The target was the FR-type FAD-binding domain of NADH-cytochrome b5 reductase 1 from Lodderomyces elongisporus.

Target sequence: DKFQKFPLISKTQVSHNSAIYRFGLPNPTDTLNLPIGQHISIGTIIDGKEVVRSYTPISLGDQQGHFDLLIKTYENGNISRHVAEKQVGDFVEIRGPKGFFTYT

The site spanned strands bearing Lys5, Pro7, Ile9, Gly24, His66 and Gly89 to Phe91, together with loops bearing Pro26 to Pro28, Gly65 and Tyr103. The binder was a nanobody of 119 residues.

Starting sequence: QVQLQESGGGLVQAGGSLRLSCAASGTTFKNIIMGWYRQAPGKQREWVAGISSKGDTAYADFVKGRFTISRDNAKNTVFLQMNSLKPEDTAVYYCNRLPYFSGYEPLPWGKGTQVTVSS

Modelled complex:
Amino acid sequence: DKFQKFPLISKTQVSHNSAIYRFGLPNPTDTLNLPIGQHISIGTIIDGKEVVRSYTPISLGDQQGHFDLLIKTYENGNISRHVAEKQVGDFVEIRGPKGFFTYT
Amino acid sequence: QVQLQESGGGLVQAGGSLRLSCAASGTTFKNIIMGWYRQAPGKQREWVAGISSKGDTAYADFVKGRFTISRDNAKNTVFLQMNSLKPEDTAVYYCNRLPYFSGYEPLPWGKGTQVTVSS
Repeated sequence: DKFQKFPLISKTQVSHNSAIYRFGLPNPTDTLNLPIGQHISIGTIIDGKEVVRSYTPISLGDQQGHFDLLIKTYENGNISRHVAEKQVGDFVEIRGPKGFFTYT
Repeated sequence: QVQLQESGGGLVQAGGSLRLSCAASGTTFKNIIMGWYRQAPGKQREWVAGISSKGDTAYADFVKGRFTISRDNAKNTVFLQMNSLKPEDTAVYYCNRLPYFSGYEPLPWGKGTQVTVSS
């Protein structure tokens, strides 16, 4: 459950403050190993402190090659603003339960 | 026609260093996330490192700070500086885009460059 970097490969706006963020996996047949009802966390360092927030992917559990998060951006939300400032081709630090992604 | 050419491999003693290069023709790296992969005989190809179009980098856990990926977009080239090499780093190293799926296809794989680390 350590943070790993995943590339943001698309962002699809669904409302004025919400978007679907798609993150790539290293191989096209890779899947997340995330049990139903579990969540992943986006993290970053703000003012020398780790800040973390949890999300549940909206993509199907057997989705290959990527996973998707629906994120509403709040004016005072550190993580949601951090992610909203990312562009396609940037990396985002994400963690899940142990074994949530194993490189194979 | 897109072609990738890896170079810079060779035989080196454990603890040594090598610098790999990956040059592309028929495409440009400008807006592409590039990555390095490696494959030892009888093993699956595994991701090593990635670099975003803006130069942000990510590494597989086994790298442990020993490798540095970089890019020169003007030369359409990506590099992998490998320090503190270990025998388990022995493999053929390849470059390609990252991701190369979910609406993308891999660039045609190059022949790779052999890295052999003796103990």

Numbering is sequential along each chain, with no antibody scheme. All structures and changes in binding were computed, and none was measured. Each step made one edit in the current lead, the best design up to that point.

Tyr100Asn, in CDR3, seemed to diminish predicted affinity. The tyrosine had packed against the target's Pro28, whereas the variant could not be placed on the target with confidence. Lost packing or the new polar amide may have contributed, but without a reliable pose the cause remained open. The starting design stayed the lead.

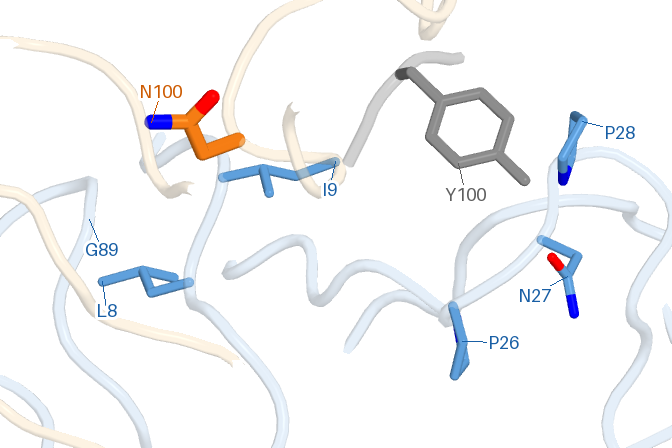
Tyr100Asn is overlaid on the earlier pose near the target's Ile9, Pro26 and Pro28, with the old side chain gray, the new one orange and target residues blue. Dashes in these pictures mark polar contacts in a single prediction; the text follows the consensus of the predictions, so the two can differ.

Consider Ser52Lys, in CDR2. Relative to the current lead, predicted affinity fell sharply. The small serine had rested against the target's Phe91, and no dependable pose emerged with lysine. A long, charged side chain probably fitted poorly beside that ring, even with the target's acidic Asp90 nearby. Serine was retained.

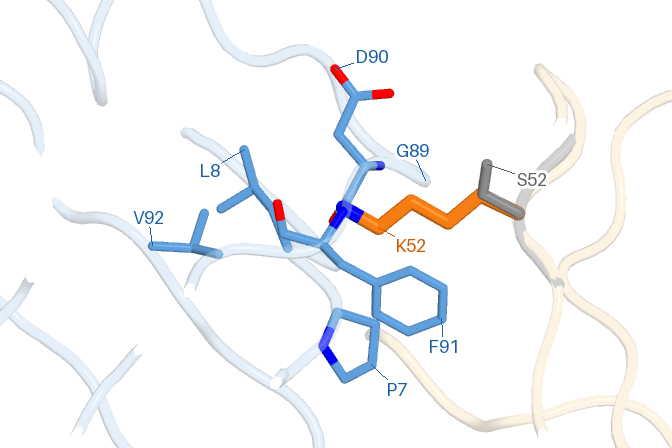
Ser52Lys is overlaid on the earlier pose beside the target's Gly89, Asp90 and Phe91.

The CDR1 variant Ile33Leu had a predicted affinity similar to that of the current lead. Isoleucine had lain against the target's Gly89, while leucine reached Pro7 and Phe91 instead. The two isomers apparently traded one packing arrangement for another of equal worth, and the edit was not adopted.

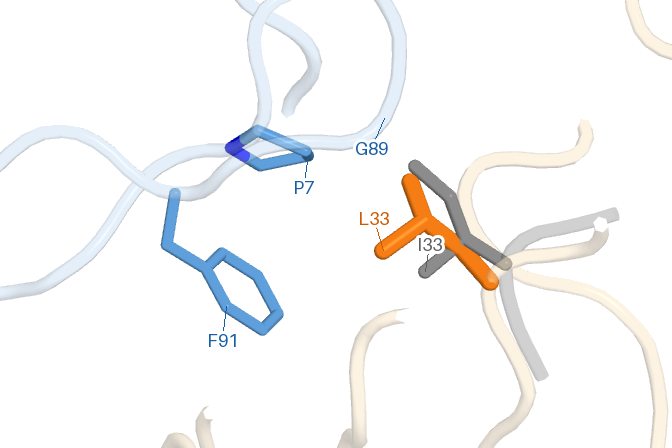
Ile33Leu is shown with the target's Pro7, Gly89 and Phe91.

Modelled binding placed Asp56Thr, in CDR2, far below the current lead. Aspartate had formed a salt bridge with the target's Lys5 and packed against Phe91. Threonine, neutral and branched close to the backbone, left the binding mode uncertain. Charge, packing and loop shape could all have changed, so the loss could not be assigned to the salt bridge alone. Aspartate stayed.

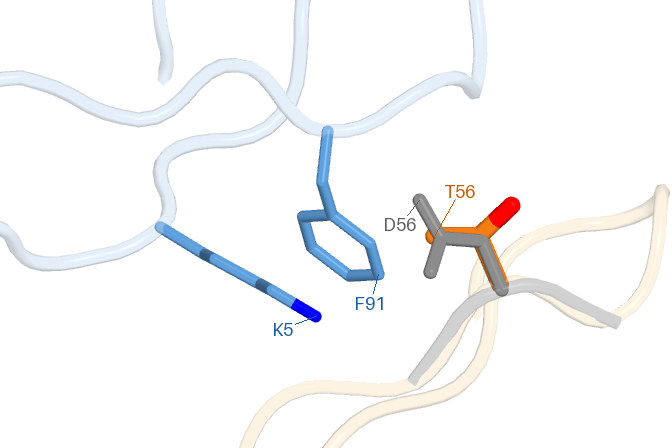
Asp56Thr is overlaid on the earlier pose next to the target's Lys5 and Phe91.

For Gly50Leu, also in CDR2, the predicted verdict was a loss. Glycine had only grazed the target's Phe91, and the leucine variant found no convincing pose. What looked like room for a hydrophobic side chain may have been clearance needed for a close approach. The edit was discarded.

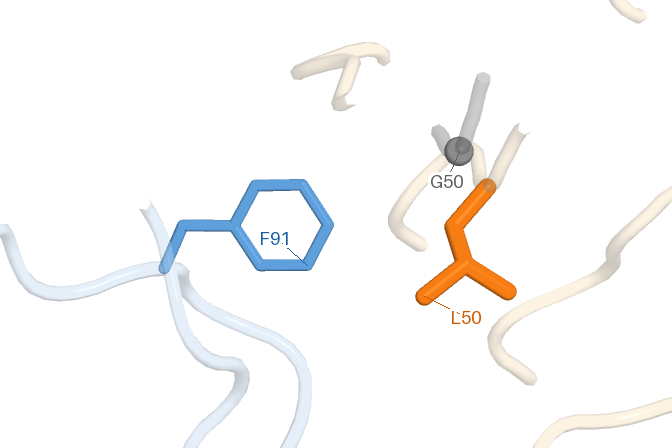
Gly50Leu is shown with the target's Phe91.

Ile33Lys seemed to diminish predicted affinity greatly. The CDR1 isoleucine had covered the target's Gly89, and with lysine the complex could no longer be modelled reliably. Since leucine had been tolerated, the likely difficulty was placing a charge against the largely nonpolar patch around the target's Pro7 and Phe91. The lead was unchanged.

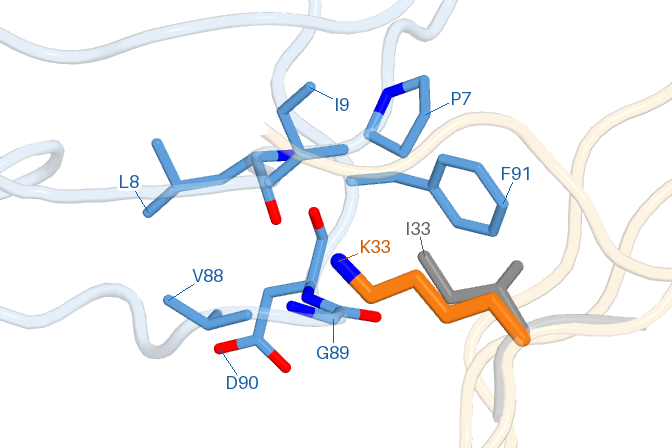
Ile33Lys is overlaid on the earlier pose among the target's Pro7, Ile9, Gly89 and Phe91.

Consider Ser52Asn. Relative to the current lead, predicted affinity rose. Asparagine kept serine's packing against the target's Phe91 and added a hydrogen bond to the backbone of Gly89. Its amide was presumably long enough to reach the strand yet compact enough to fit.

Elsewhere, the binder's Tyr104 came to rest on the target's Ile9, while the binder's Asp56 and Asp61 lost their salt bridges to the target's Lys5 and Lys2, respectively. Neither bridge was therefore indispensable in the model. This variant became the current lead.

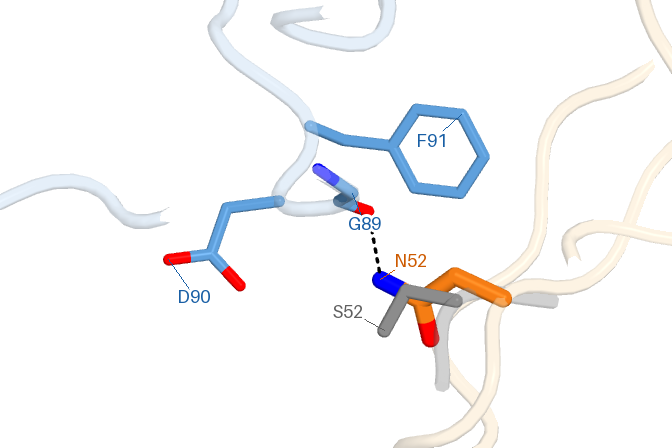
Ser52Asn is shown beside the target's Gly89, Asp90 and Phe91.

The variant Asp56Gly had a far lower predicted affinity than the current lead. By now the aspartate only packed against the target's Phe91, yet removing its side chain left no trustworthy pose. Together with the threonine result, this suggested that its fit against the ring, or its influence on CDR2 shape, mattered apart from any salt bridge. Aspartate was again kept.

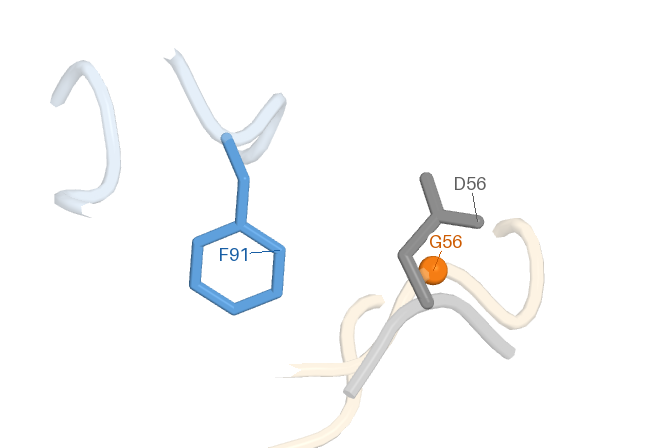
Asp56Gly is shown with the target's Phe91.

Modelled binding placed Tyr100Ser level with the current lead. In this lead the tyrosine packed against the target's Val88, whereas serine merely brushed Ile9. The aromatic ring thus appeared dispensable. The contacts did not explain why asparagine had fared worse, although it had been tried in a different lead. With no gain, tyrosine remained.

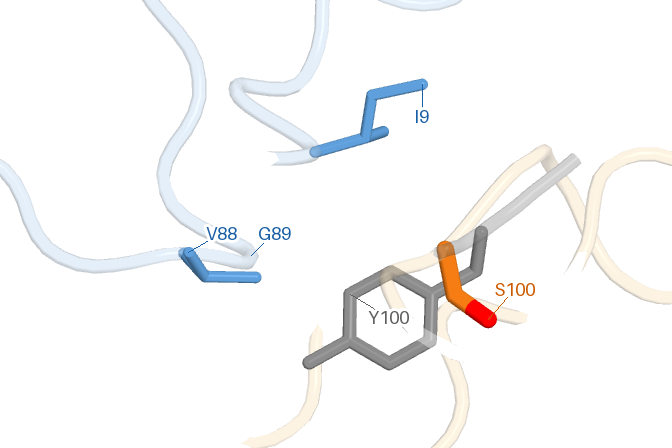
Tyr100Ser is shown near the target's Ile9, Val88 and Gly89.

For Tyr100Arg, the predicted verdict was a loss. Like serine, arginine gave up the target's Val88 and made only glancing contact with Ile9. This time, however, the binder's Tyr104 also lost its packing on Ile9. The bulky, charged group may have disturbed that neighboring CDR3 contact, and the edit was dropped.

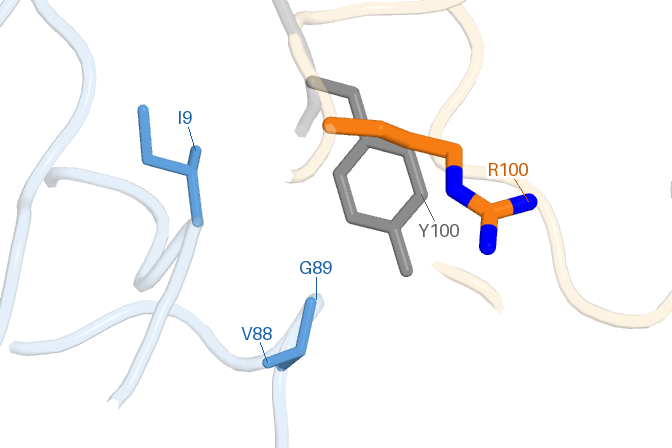
Tyr100Arg is shown near the target's Ile9, Val88 and Gly89.

Asn52Arg seemed to diminish predicted affinity severely. Asparagine had hydrogen-bonded to the target's Gly89 backbone and packed against Phe91, while arginine yielded no credible pose. The result echoed lysine and suggested that this position suited short, neutral polar residues better than long, positive ones. Asparagine stayed.

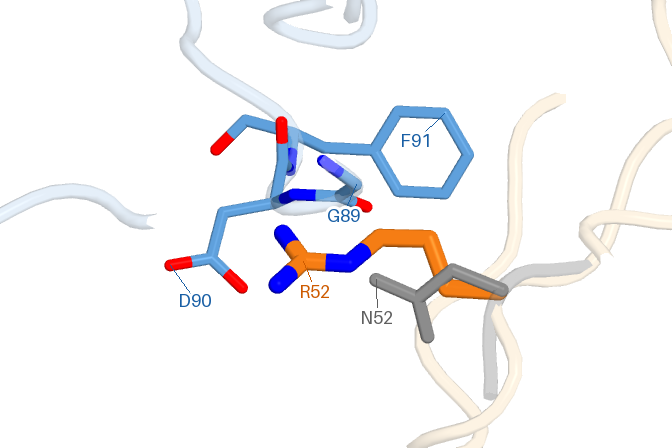
Asn52Arg is overlaid on the earlier pose beside the target's Gly89, Asp90 and Phe91.

Consider Thr57Ser, in CDR2. Relative to the current lead, predicted affinity was essentially unchanged. Both residues hydrogen-bonded to the target's Lys5 through their own backbone, which probably explained why threonine's methyl group mattered little. The binder's Tyr100 picked up contact with the target's Ile9 without evident benefit, and threonine was retained.

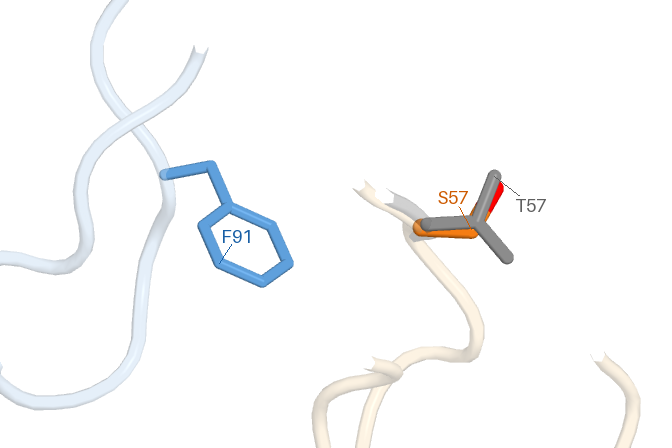
Thr57Ser is shown with the target's Phe91.

The CDR3 variant Leu98Phe had a far higher predicted affinity than the current lead. Leucine had packed only against the target's Pro26, but phenylalanine spanned Pro7, Pro26 and Phe91. Aromatic faces pack well against proline rings and other aromatics, so the larger side chain plausibly filled a hydrophobic space that leucine had left partly empty.

The surrounding interface adjusted too. The binder's Pro99 reached the target's Pro7, its Phe101 reached His66, and its framework Trp47 gained a backbone hydrogen bond to Asn27. Framework Tyr37 lost its hydrogen bond to the target's Pro26 backbone. The variant, now carrying Ser52Asn/Leu98Phe, became the current lead.

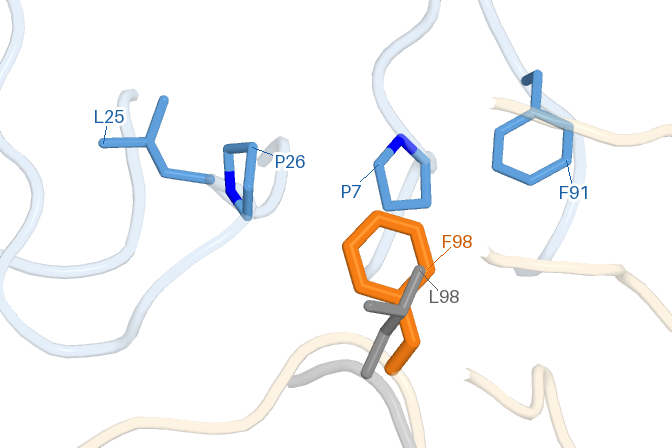
Leu98Phe is shown among the target's Pro7, Leu25, Pro26 and Phe91.

Modelled binding placed Phe101Ile, in CDR3, below the current lead. Phenylalanine had lain across the target's Pro28, Gly65 and His66. Isoleucine kept Gly65 and reached Ile9 but lost the proline and histidine. Hydrophobicity alone was apparently insufficient where a flat ring had met two cyclic side chains. Phenylalanine was kept.

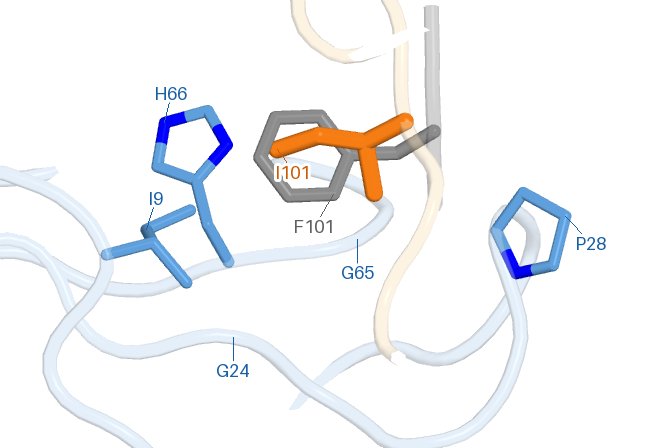
Phe101Ile is shown with the target's Ile9, Pro28, Gly65 and His66.

For Tyr104Leu, in CDR3, the predicted verdict was a large loss. Tyrosine had packed against the target's Ile9, whereas leucine held no consistent contact. The binder's Phe101 also left the target's Gly65 and His66, and its Trp47 lost the bond to Asn27. A restored salt bridge from the binder's Asp61 to the target's Lys2 did not compensate. Tyrosine may have supported the arrangement of the whole loop, and it stayed.

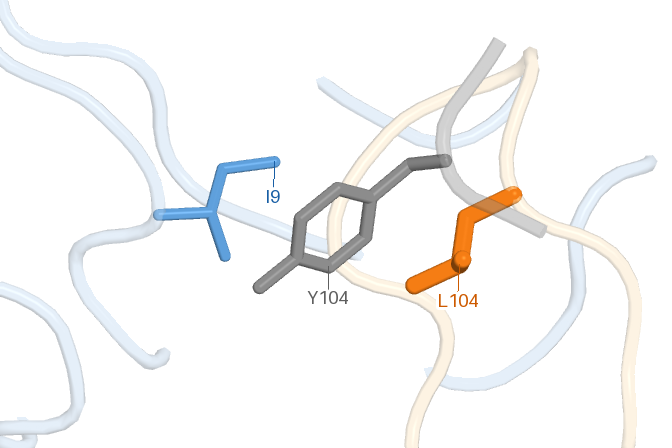
Tyr104Leu is shown with the target's Ile9.

Phe101Tyr seemed to diminish predicted affinity. Phenylalanine had packed against the target's Pro28, Gly65 and His66, but tyrosine maintained no stable contact with the target. Its added hydroxyl may have been too bulky or too polar for that seat. As isoleucine had also fallen short, both ring shape and a nonpolar tip seemed to matter. The edit was not adopted.

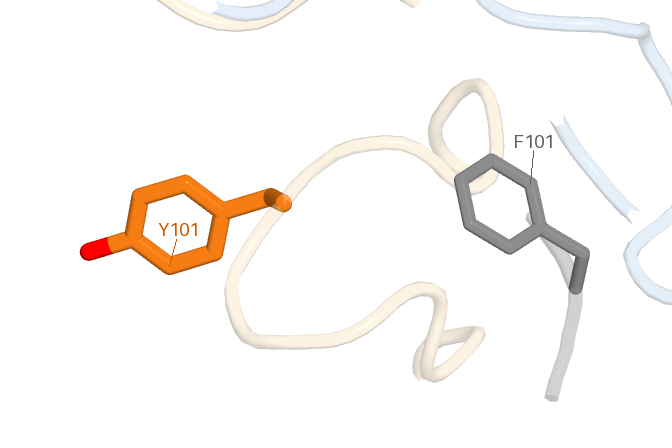
Phe101Tyr is shown with the old binder overlaid on the new pose, and no target residue lies close enough to be drawn.

The best design overall was Ser52Asn/Leu98Phe. It was predicted to bind far better than the starting nanobody, with a confidently modelled interface.

Final sequence: QVQLQESGGGLVQAGGSLRLSCAASGTTFKNIIMGWYRQAPGKQREWVAGINSKGDTAYADFVKGRFTISRDNAKNTVFLQMNSLKPEDTAVYYCNRFPYFSGYEPLPWGKGTQVTVSS

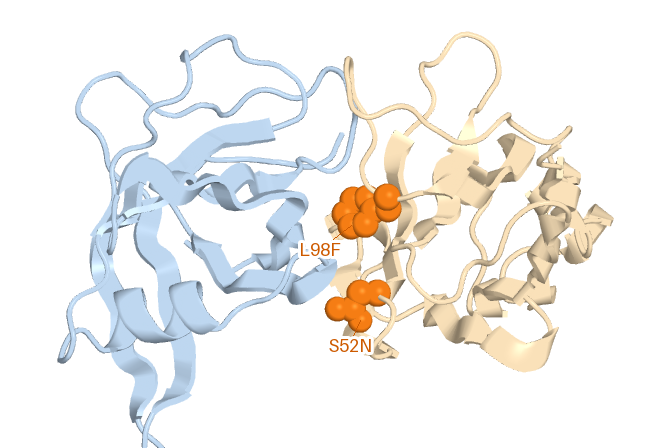
The final complex is shown with the target pale blue, the binder pale orange and the side chains that differ from the start as orange spheres.

Against this target, the predictions favored close packing on a largely nonpolar surface. In CDR3, they favored phenylalanine at 98 to span the target's Pro7, Pro26 and Phe91, phenylalanine at 101 against Pro28, Gly65 and His66, and tyrosine at 104 against Ile9. In CDR2, they favored asparagine at 52 to bond with the target's Gly89 backbone, aspartate at 56 against Phe91, and glycine at 50. The binder's Trp47 on the target's Pro26 and Tyr103, Pro99 on Pro7, Ile9 and Gly24, and Lys54 paired with Asp90 also contributed contacts, but were never varied.

The binder's position 33 accepted isoleucine or leucine, 57 threonine or serine, and 100 tyrosine or serine. The predictions disfavored long, positive side chains at 33, 52 and 100, asparagine at 100, leucine's bulk at 50, threonine or glycine at 56, aliphatic replacements at 101 and 104, and an added hydroxyl at 101. Salt bridges to the target's Lys2 and Lys5 appeared less valuable than well-fitted rings and a hydrogen bond to its backbone.